Client: A lysine on one of the target's helices, beside its N-terminal strand, has a tyrosine from my nanobody lying against it. The target is the His-Xaa-Ser system protein HxsD from Burkholderiales.

The target sequence is: MTVTTLKFDAAIYSVLAIEKGCYRLSDVLSSVIAKDGNDFLVEITFLGKGKTTEGMDATLARLKNEILDQNLREKIKVETAATRNLILAYAFSRTGLISNDSAKVHE

The starting nanobody is: QVQLQESGGGSVQAGGSLKLSCAASGRTSGIRSMGWFRQAPGQDREFVATIIEDYLMKYADSVKGRFTISRDNAKNTGYLQMNSLKPEDTAVYYCAAALGDAGDGESEYDYWGQGTQVTVSS

This is the structural model for those sequences.
Amino acid sequence: MTVTTLKFDAAIYSVLAIEKGCYRLSDVLSSVIAKDGNDFLVEITFLGKGKTTEGMDATLARLKNEILDQNLREKIKVETAATRNLILAYAFSRTGLISNDSAKVHE
Amino acid sequence: QVQLQESGGGSVQAGGSLKLSCAASGRTSGIRSMGWFRQAPGQDREFVATIIEDYLMKYADSVKGRFTISRDNAKNTGYLQMNSLKPEDTAVYYCAAALGDAGDGESEYDYWGQGTQVTVSS
Repeated sequence: MTVTTLKFDAAIYSVLAIEKGCYRLSDVLSSVIAKDGNDFLVEITFLGKGKTTEGMDATLARLKNEILDQNLREKIKVETAATRNLILAYAFSRTGLISNDSAKVHE
Repeated sequence: QVQLQESGGGSVQAGGSLKLSCAASGRTSGIRSMGWFRQAPGQDREFVATIIEDYLMKYADSVKGRFTISRDNAKNTGYLQMNSLKPEDTAVYYCAAALGDAGDGESEYDYWGQGTQVTVSS
């Protein structure tokens, strides 16, 4: 039996993106995430149908793609946050009211 | 045409550590996987660890937590850090390399080193 570990560069990937990716595949794997220097190490335990040789390869490919996707989504959120915050601050300064919950309504 | 040269073998007391190196030379740009296998006297060669690219590592259950595989692509060199060594780890250790993704099967590897002896005394 072998133990499978993935390594992600902590300067490029966030632990949140890794956690979200692992959670999305919790039906076929469980994971332990540790930081080792400048890397996140993700030890994989395959579950159920993920234990077959084909299942393990497919699960690893899905996991890598899902973590990549989650990391990109996080970067987009960060890149757009400043603009959203400026719009909300401007809206509050003009109305004197803060009863609206939608930050995207006020331009 | 890839040549693999192991180094770092030797004798150590149980509980000790050794670091093995595997230097690759020749047409190394196509190497996707580097692995380590070992063979004790009178036994079949057994899988120890492999690293695919620089991000996916697999270990034999018997070495998990004690051995760490890594590679430095700039130096075309793979490493096996062996900690908490036991007499059962005594073997000739072989480096192997593959152009594709390679795991625990010997037939998955295209190139092999000559082996380096590791001896762990009790």

What holds them together?

Consultant: Every structure and binding effect here is a computed prediction, not a measurement. Numbering runs sequentially along each chain, without an antibody scheme, so your pair is target K64 and binder Y55.

The binder's CDR2 runs alongside the target's strand as in a β-sheet. Binder Y55, M57, Y59 and framework D61 form backbone hydrogen bonds with target K7, T5, V3 and M1, respectively. Binder F47 and D104 rest against target T2, and the binder's own K64 forms a salt bridge with target E43.

Client: Is binding lost with K58V in the binder?

Consultant: Yes, predicted binding declines. Binder K58 only grazes target V3 and T4, yet with valine the nanobody has no reliable placement. Such light contacts don't explain the loss. The starting design remains the incumbent, our best so far.

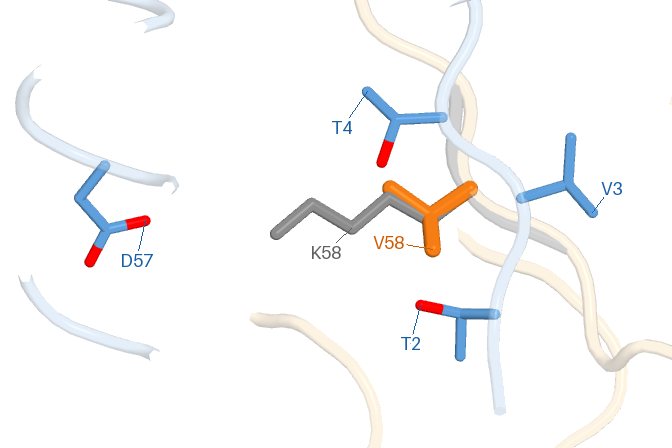
K58V is overlaid on the earlier pose near target V3 and T4, with the old side chain gray, the new one orange and target residues blue. Dashes in these pictures mark polar contacts in a single prediction; the text counts only contacts that most of the models share.

Client: Can you tell me whether Y59L damages the interface?

Consultant: Yes, binding is expected to suffer. Binder Y59 pairs its backbone with target V3, while the leucine variant finds no convincing fit. Leucine favors strands less than tyrosine does, which may unsettle the pairing.

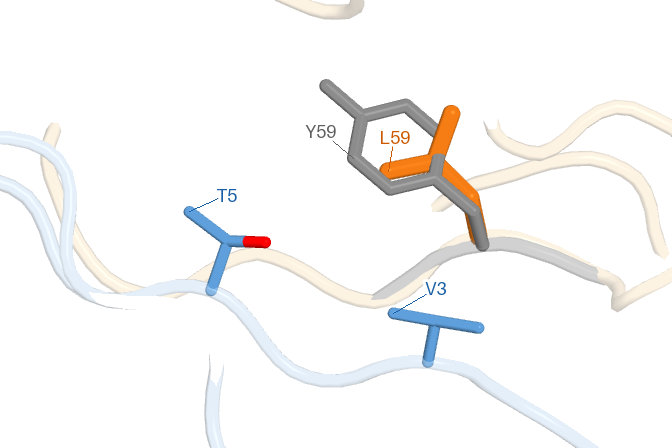
Y59L is overlaid on the earlier pose beside target V3 and T5.

Client: Assess whether L56E damages binding.

Consultant: It doesn't; predicted binding is stable. Binder L56 lies against target L6 and L60. Glutamate keeps L6 and trades L60 for a salt bridge with target K64, while binder Y55 loses its packing against target L6 and K64. The new charge pair may offset the lost packing. With no gain, the incumbent keeps leucine.

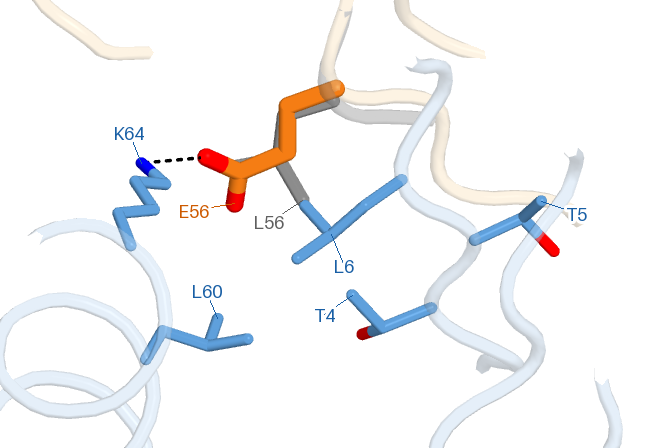
L56E is shown with target L6, L60 and K64.

Client: What's the effect of Y55W?

Consultant: Positive, as modelled. Tryptophan keeps the tyrosine's backbone bond to target K7 and its contacts with target L6 and K64, and also reaches target F8. The larger ring probably covers more of the nonpolar surface between strand and helix. This variant becomes the incumbent.

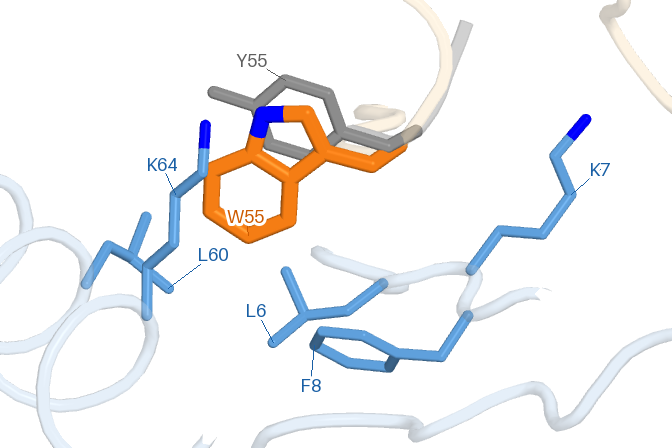
Y55W is shown with target L6, K7, F8 and K64.

Client: Does the M57S variant still hold onto the target as well as before?

Consultant: No, it is predicted to hold on far less well. In the incumbent, binder M57 bonds to the backbone of target T5 and lies across target T5 and K7. With serine, no dependable complex emerges. It is probably too short to cover those side chains.

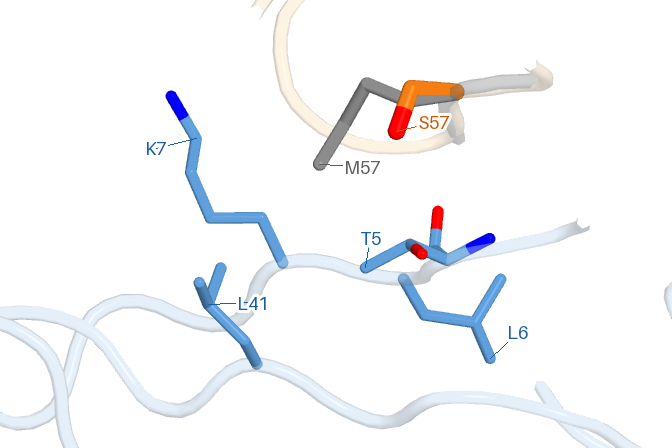
M57S is overlaid on the earlier pose near target T5, K7 and L41.

Client: Is binding lost with Y59T?

Consultant: No, the prediction is a gain. Both residues make the same backbone bond with target V3, so the contacts don't show why. Threonine is β-branched and favors extended strands, which would also fit leucine's poor showing here. The incumbent is now Y55W/Y59T.

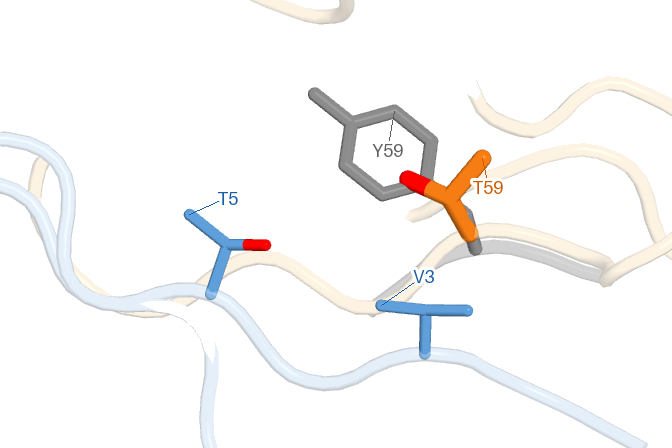
Y59T is shown beside target V3 and T5.

Client: Would you be able to tell me whether M57F damages the interface?

Consultant: Yes, predicted binding suffers badly. Phenylalanine keeps the backbone bond and packing with target T5 but loses target K7, while binder K58 settles against target T4. The ring may fit less readily than flexible methionine in this setting. M57 stays.

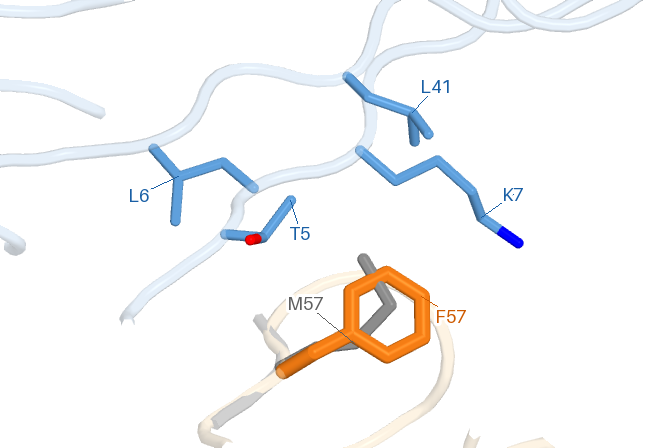
M57F is shown with target T5, K7 and L41.

Client: Assess whether K58L damages binding.

Consultant: It does; computed binding suffers. Leucine brushes target V3 and T4 just as lysine does, so the contacts offer no explanation. Since valine also loses ground, this binder position may prefer a charged or polar side chain. The incumbent keeps K58.

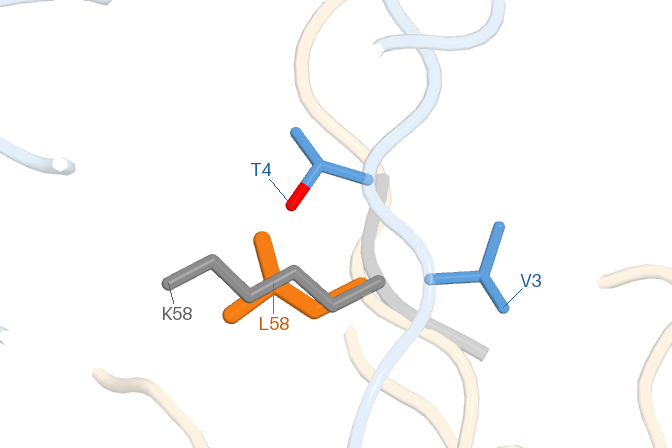
K58L is shown beside target V3 and T4.

Client: What does D104P do to binding?

Consultant: Nothing appreciable, by prediction. This CDR3 position leans on target T2 as either aspartate or proline, which suggests that the contact doesn't need a negative charge. The replacement isn't carried forward.

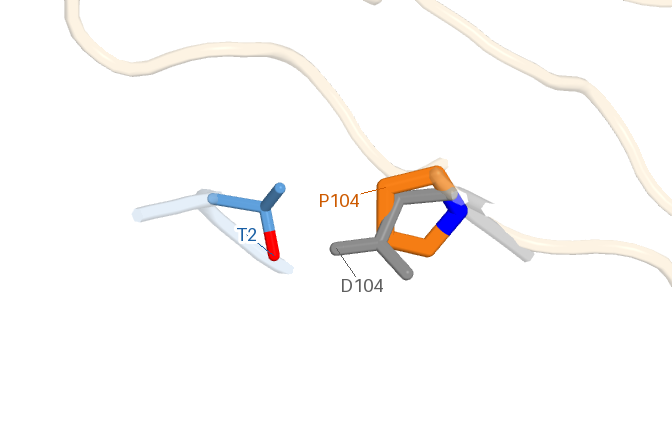
D104P is shown next to target T2.

Client: Does the E53D variant hold on as well as before?

Consultant: Yes, about as well in the model. In the incumbent, E53 of CDR2 forms a salt bridge with target K64. Aspartate, one carbon shorter, makes no lasting contact with the target. The bridge seems to contribute little, as is common for charge pairs exposed to water. E53 stays.

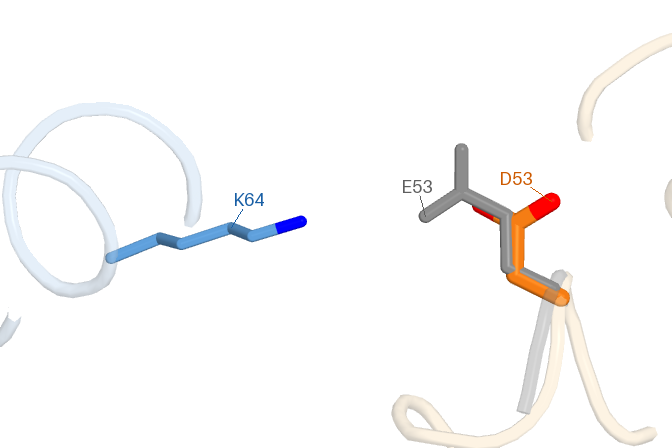
E53D is shown with target K64.

Client: Is binding lost with W55E?

Consultant: Yes, predicted binding declines sharply. In this incumbent, binder W55 rests on target L6 and K64 and bonds to the backbone of target K7. The glutamate variant has no well-defined position on the target. An acid might look suited to those lysines, but the site apparently wants a broad ring against the leucine and the hydrocarbon stem of target K64.

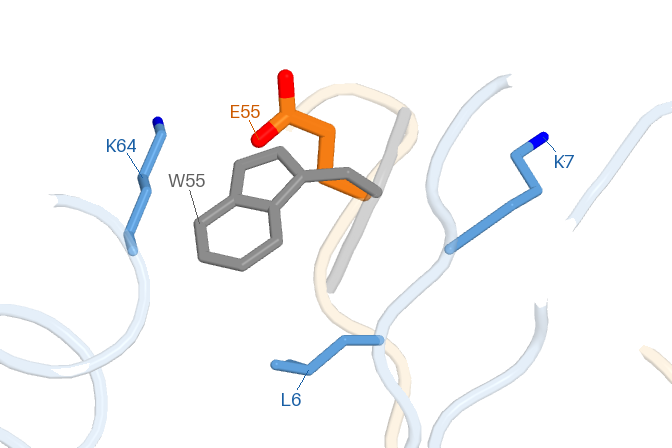
W55E is overlaid on the earlier pose near target L6, K7 and K64.

Client: Can you tell me whether M57N damages the interface?

Consultant: Yes, binding is expected to suffer greatly. Methionine spans target T5 and K7, whereas the asparagine variant can't be placed with any certainty. As with serine, a short polar group seems a poor substitute for a long nonpolar one.

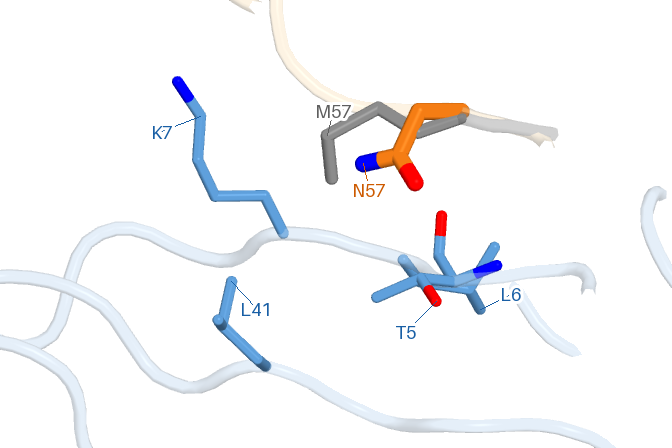
M57N is overlaid on the earlier pose near target T5, K7 and L41.

Client: Assess whether L56I damages binding.

Consultant: It doesn't; predicted binding improves. Isoleucine touches target L6 and L60, as leucine does, and binder W55 regains the contact with target F8 that is absent in Y55W/Y59T. A β-branched side chain may steady the strand and seat the neighboring ring better. The incumbent becomes Y55W/L56I/Y59T.

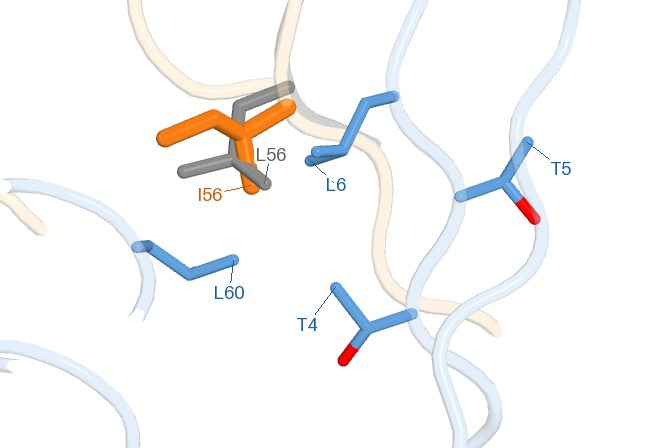
L56I is shown with target L6 and L60.

Client: What's the effect of W55Y?

Consultant: Negative, and strongly so in the prediction. Tyrosine keeps the backbone bond to target K7 and lies against target L6, K7 and K64, but it doesn't reach target F8. That supports the idea that tryptophan's extra reach matters, and W55 stays.

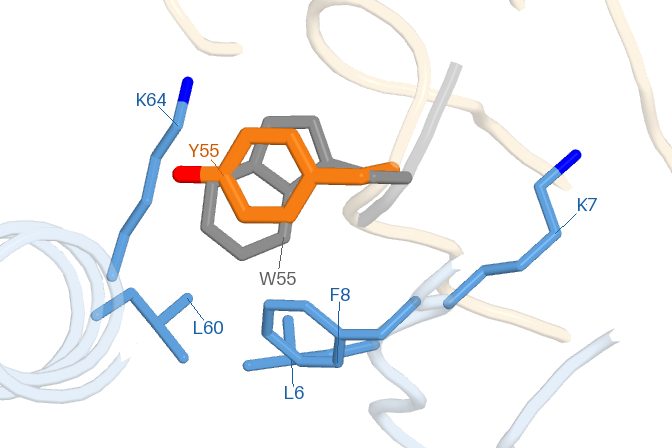
W55Y is shown with target L6, K7, F8 and K64.

Client: Does the T59Y variant still hold on as well?

Consultant: No, it is modelled as holding on less well. The backbone bond to target V3 is there either way. Threonine's advantage thus persists alongside binder I56, perhaps through its strand preference, and the incumbent keeps it.

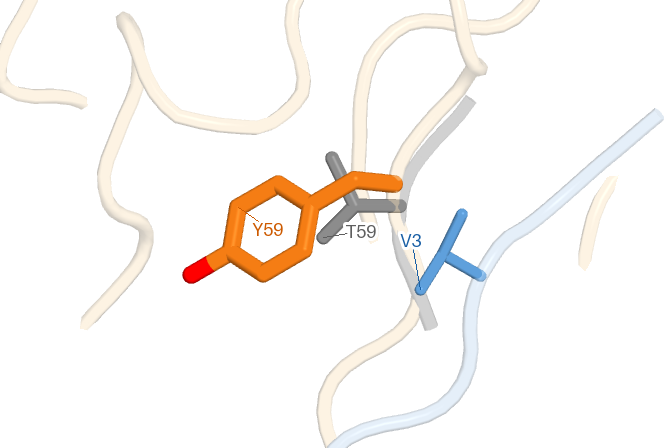
T59Y is shown beside target V3.

Client: Is binding lost with D101N?

Consultant: No, computed binding improves. D101, in the binder's CDR3, has no persistent contact with the target, while asparagine just grazes target D57. So faint a touch is unlikely to explain the gain. More plausibly, removing a negative charge eases repulsion from that target aspartate. The replacement joins the incumbent.

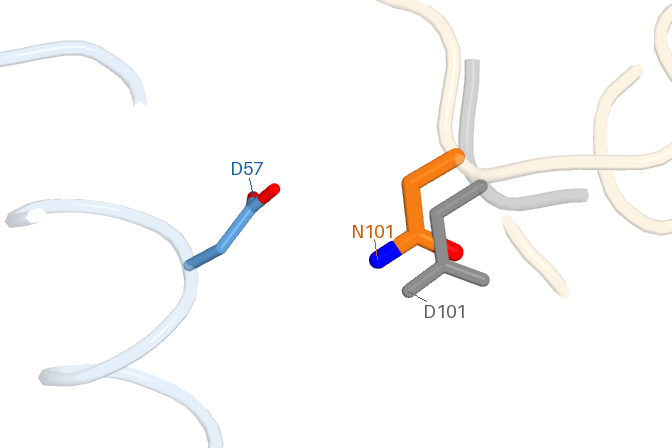
D101N is shown near target D57.

Client: Would you be able to tell me whether W55H damages the interface?

Consultant: Yes, predicted binding suffers severely. Tryptophan covers target L6, F8 and K64, while histidine leaves the nanobody without a trustworthy placement. Its ring is probably too small and polar for this patch.

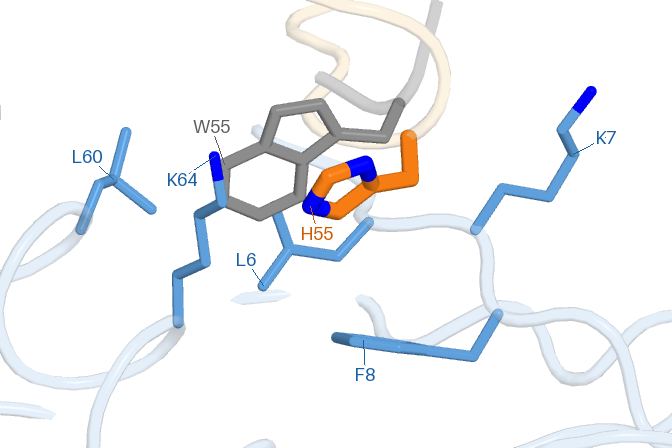
W55H is overlaid on the earlier pose near target L6, F8 and K64.

Client: Assess whether M57F damages binding in the present incumbent.

Consultant: It doesn't; modelled binding is stable. Here phenylalanine keeps the backbone bond to target T5 and covers both T5 and K7. At target T2, binder F47 and D104 lose their packing, and D104 forms a hydrogen bond instead.

The same replacement is very costly without L56I/D101N, where it loses target K7, so keeping that contact may be what matters. Neither of those replacements can be credited alone. With no gain, M57 stays.

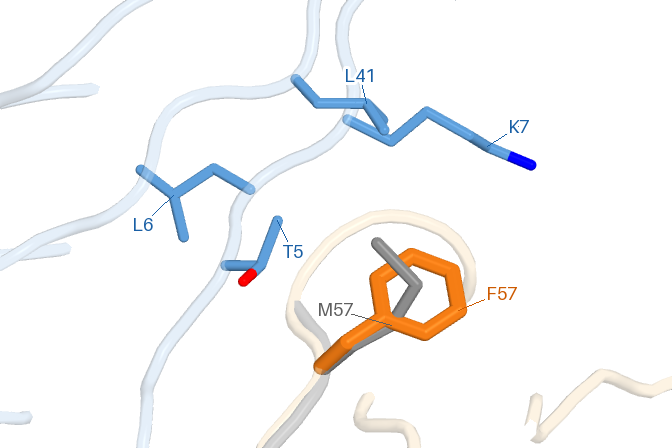
M57F is shown with target T5, K7 and L41.

Client: And the effect of W55Y in this incumbent?

Consultant: Negative, by prediction. Tyrosine retains target L6 and K64 and the backbone bond to target K7, but again misses target F8. The loss is clear, though smaller than it is without D101N. W55 stays.

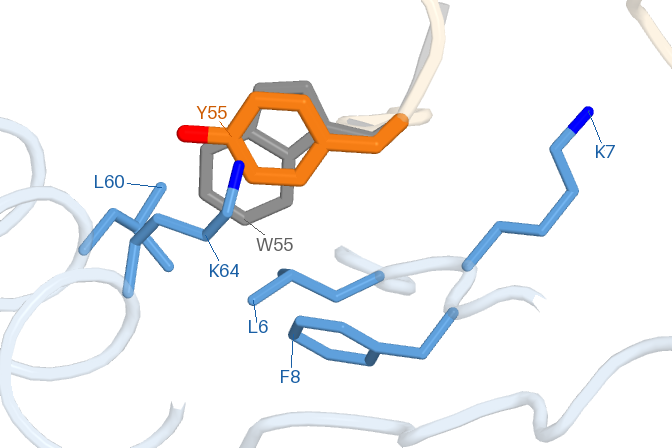
W55Y is shown with target L6, K7, F8 and K64.

Client: Which design comes out best overall?

Consultant: Y55W/L56I/Y59T/D101N, which is predicted to bind far better than the starting nanobody and has a confidently modelled interface.

Its sequence is: QVQLQESGGGSVQAGGSLKLSCAASGRTSGIRSMGWFRQAPGQDREFVATIIEDWIMKTADSVKGRFTISRDNAKNTGYLQMNSLKPEDTAVYYCAAALGNAGDGESEYDYWGQGTQVTVSS

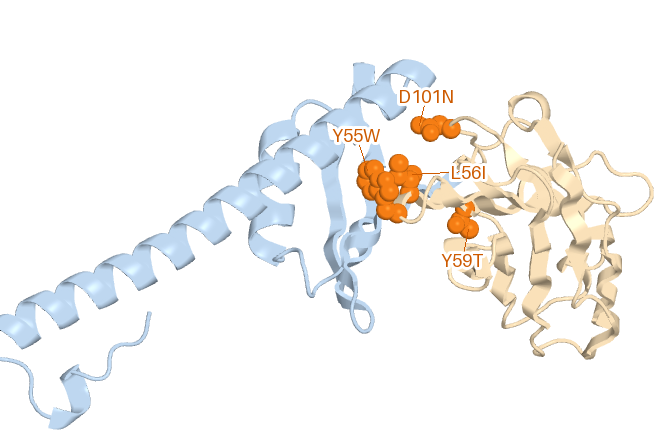
The whole final complex is shown with the target pale blue, the binder pale orange and the side chains of Y55W/L56I/Y59T/D101N as orange spheres.

Client: So what does this target want from a binder?

Consultant: The predictions favor a binder strand whose positions 55, 57, 59 and 61 pair with the backbone of target K7, T5, V3 and M1. Along it, they favor tryptophan at 55 to cover target L6, F8 and K64, and isoleucine at 56 against target L6 and L60. Position 57 does best with a long nonpolar side chain across target T5 and K7, where methionine is more dependable than phenylalanine. Lysine is preferred at binder 58, threonine at 59, and neutral asparagine at 101 near target D57.

Binder positions 53 and 104 tolerate the replacements tried. Framework F47, D61 and K64 of the binder also contact the target, but no variant tests them.

The predictions argue against smaller rings or an acid at binder 55, short polar residues at 57, valine or leucine at 58, and leucine or tyrosine at 59.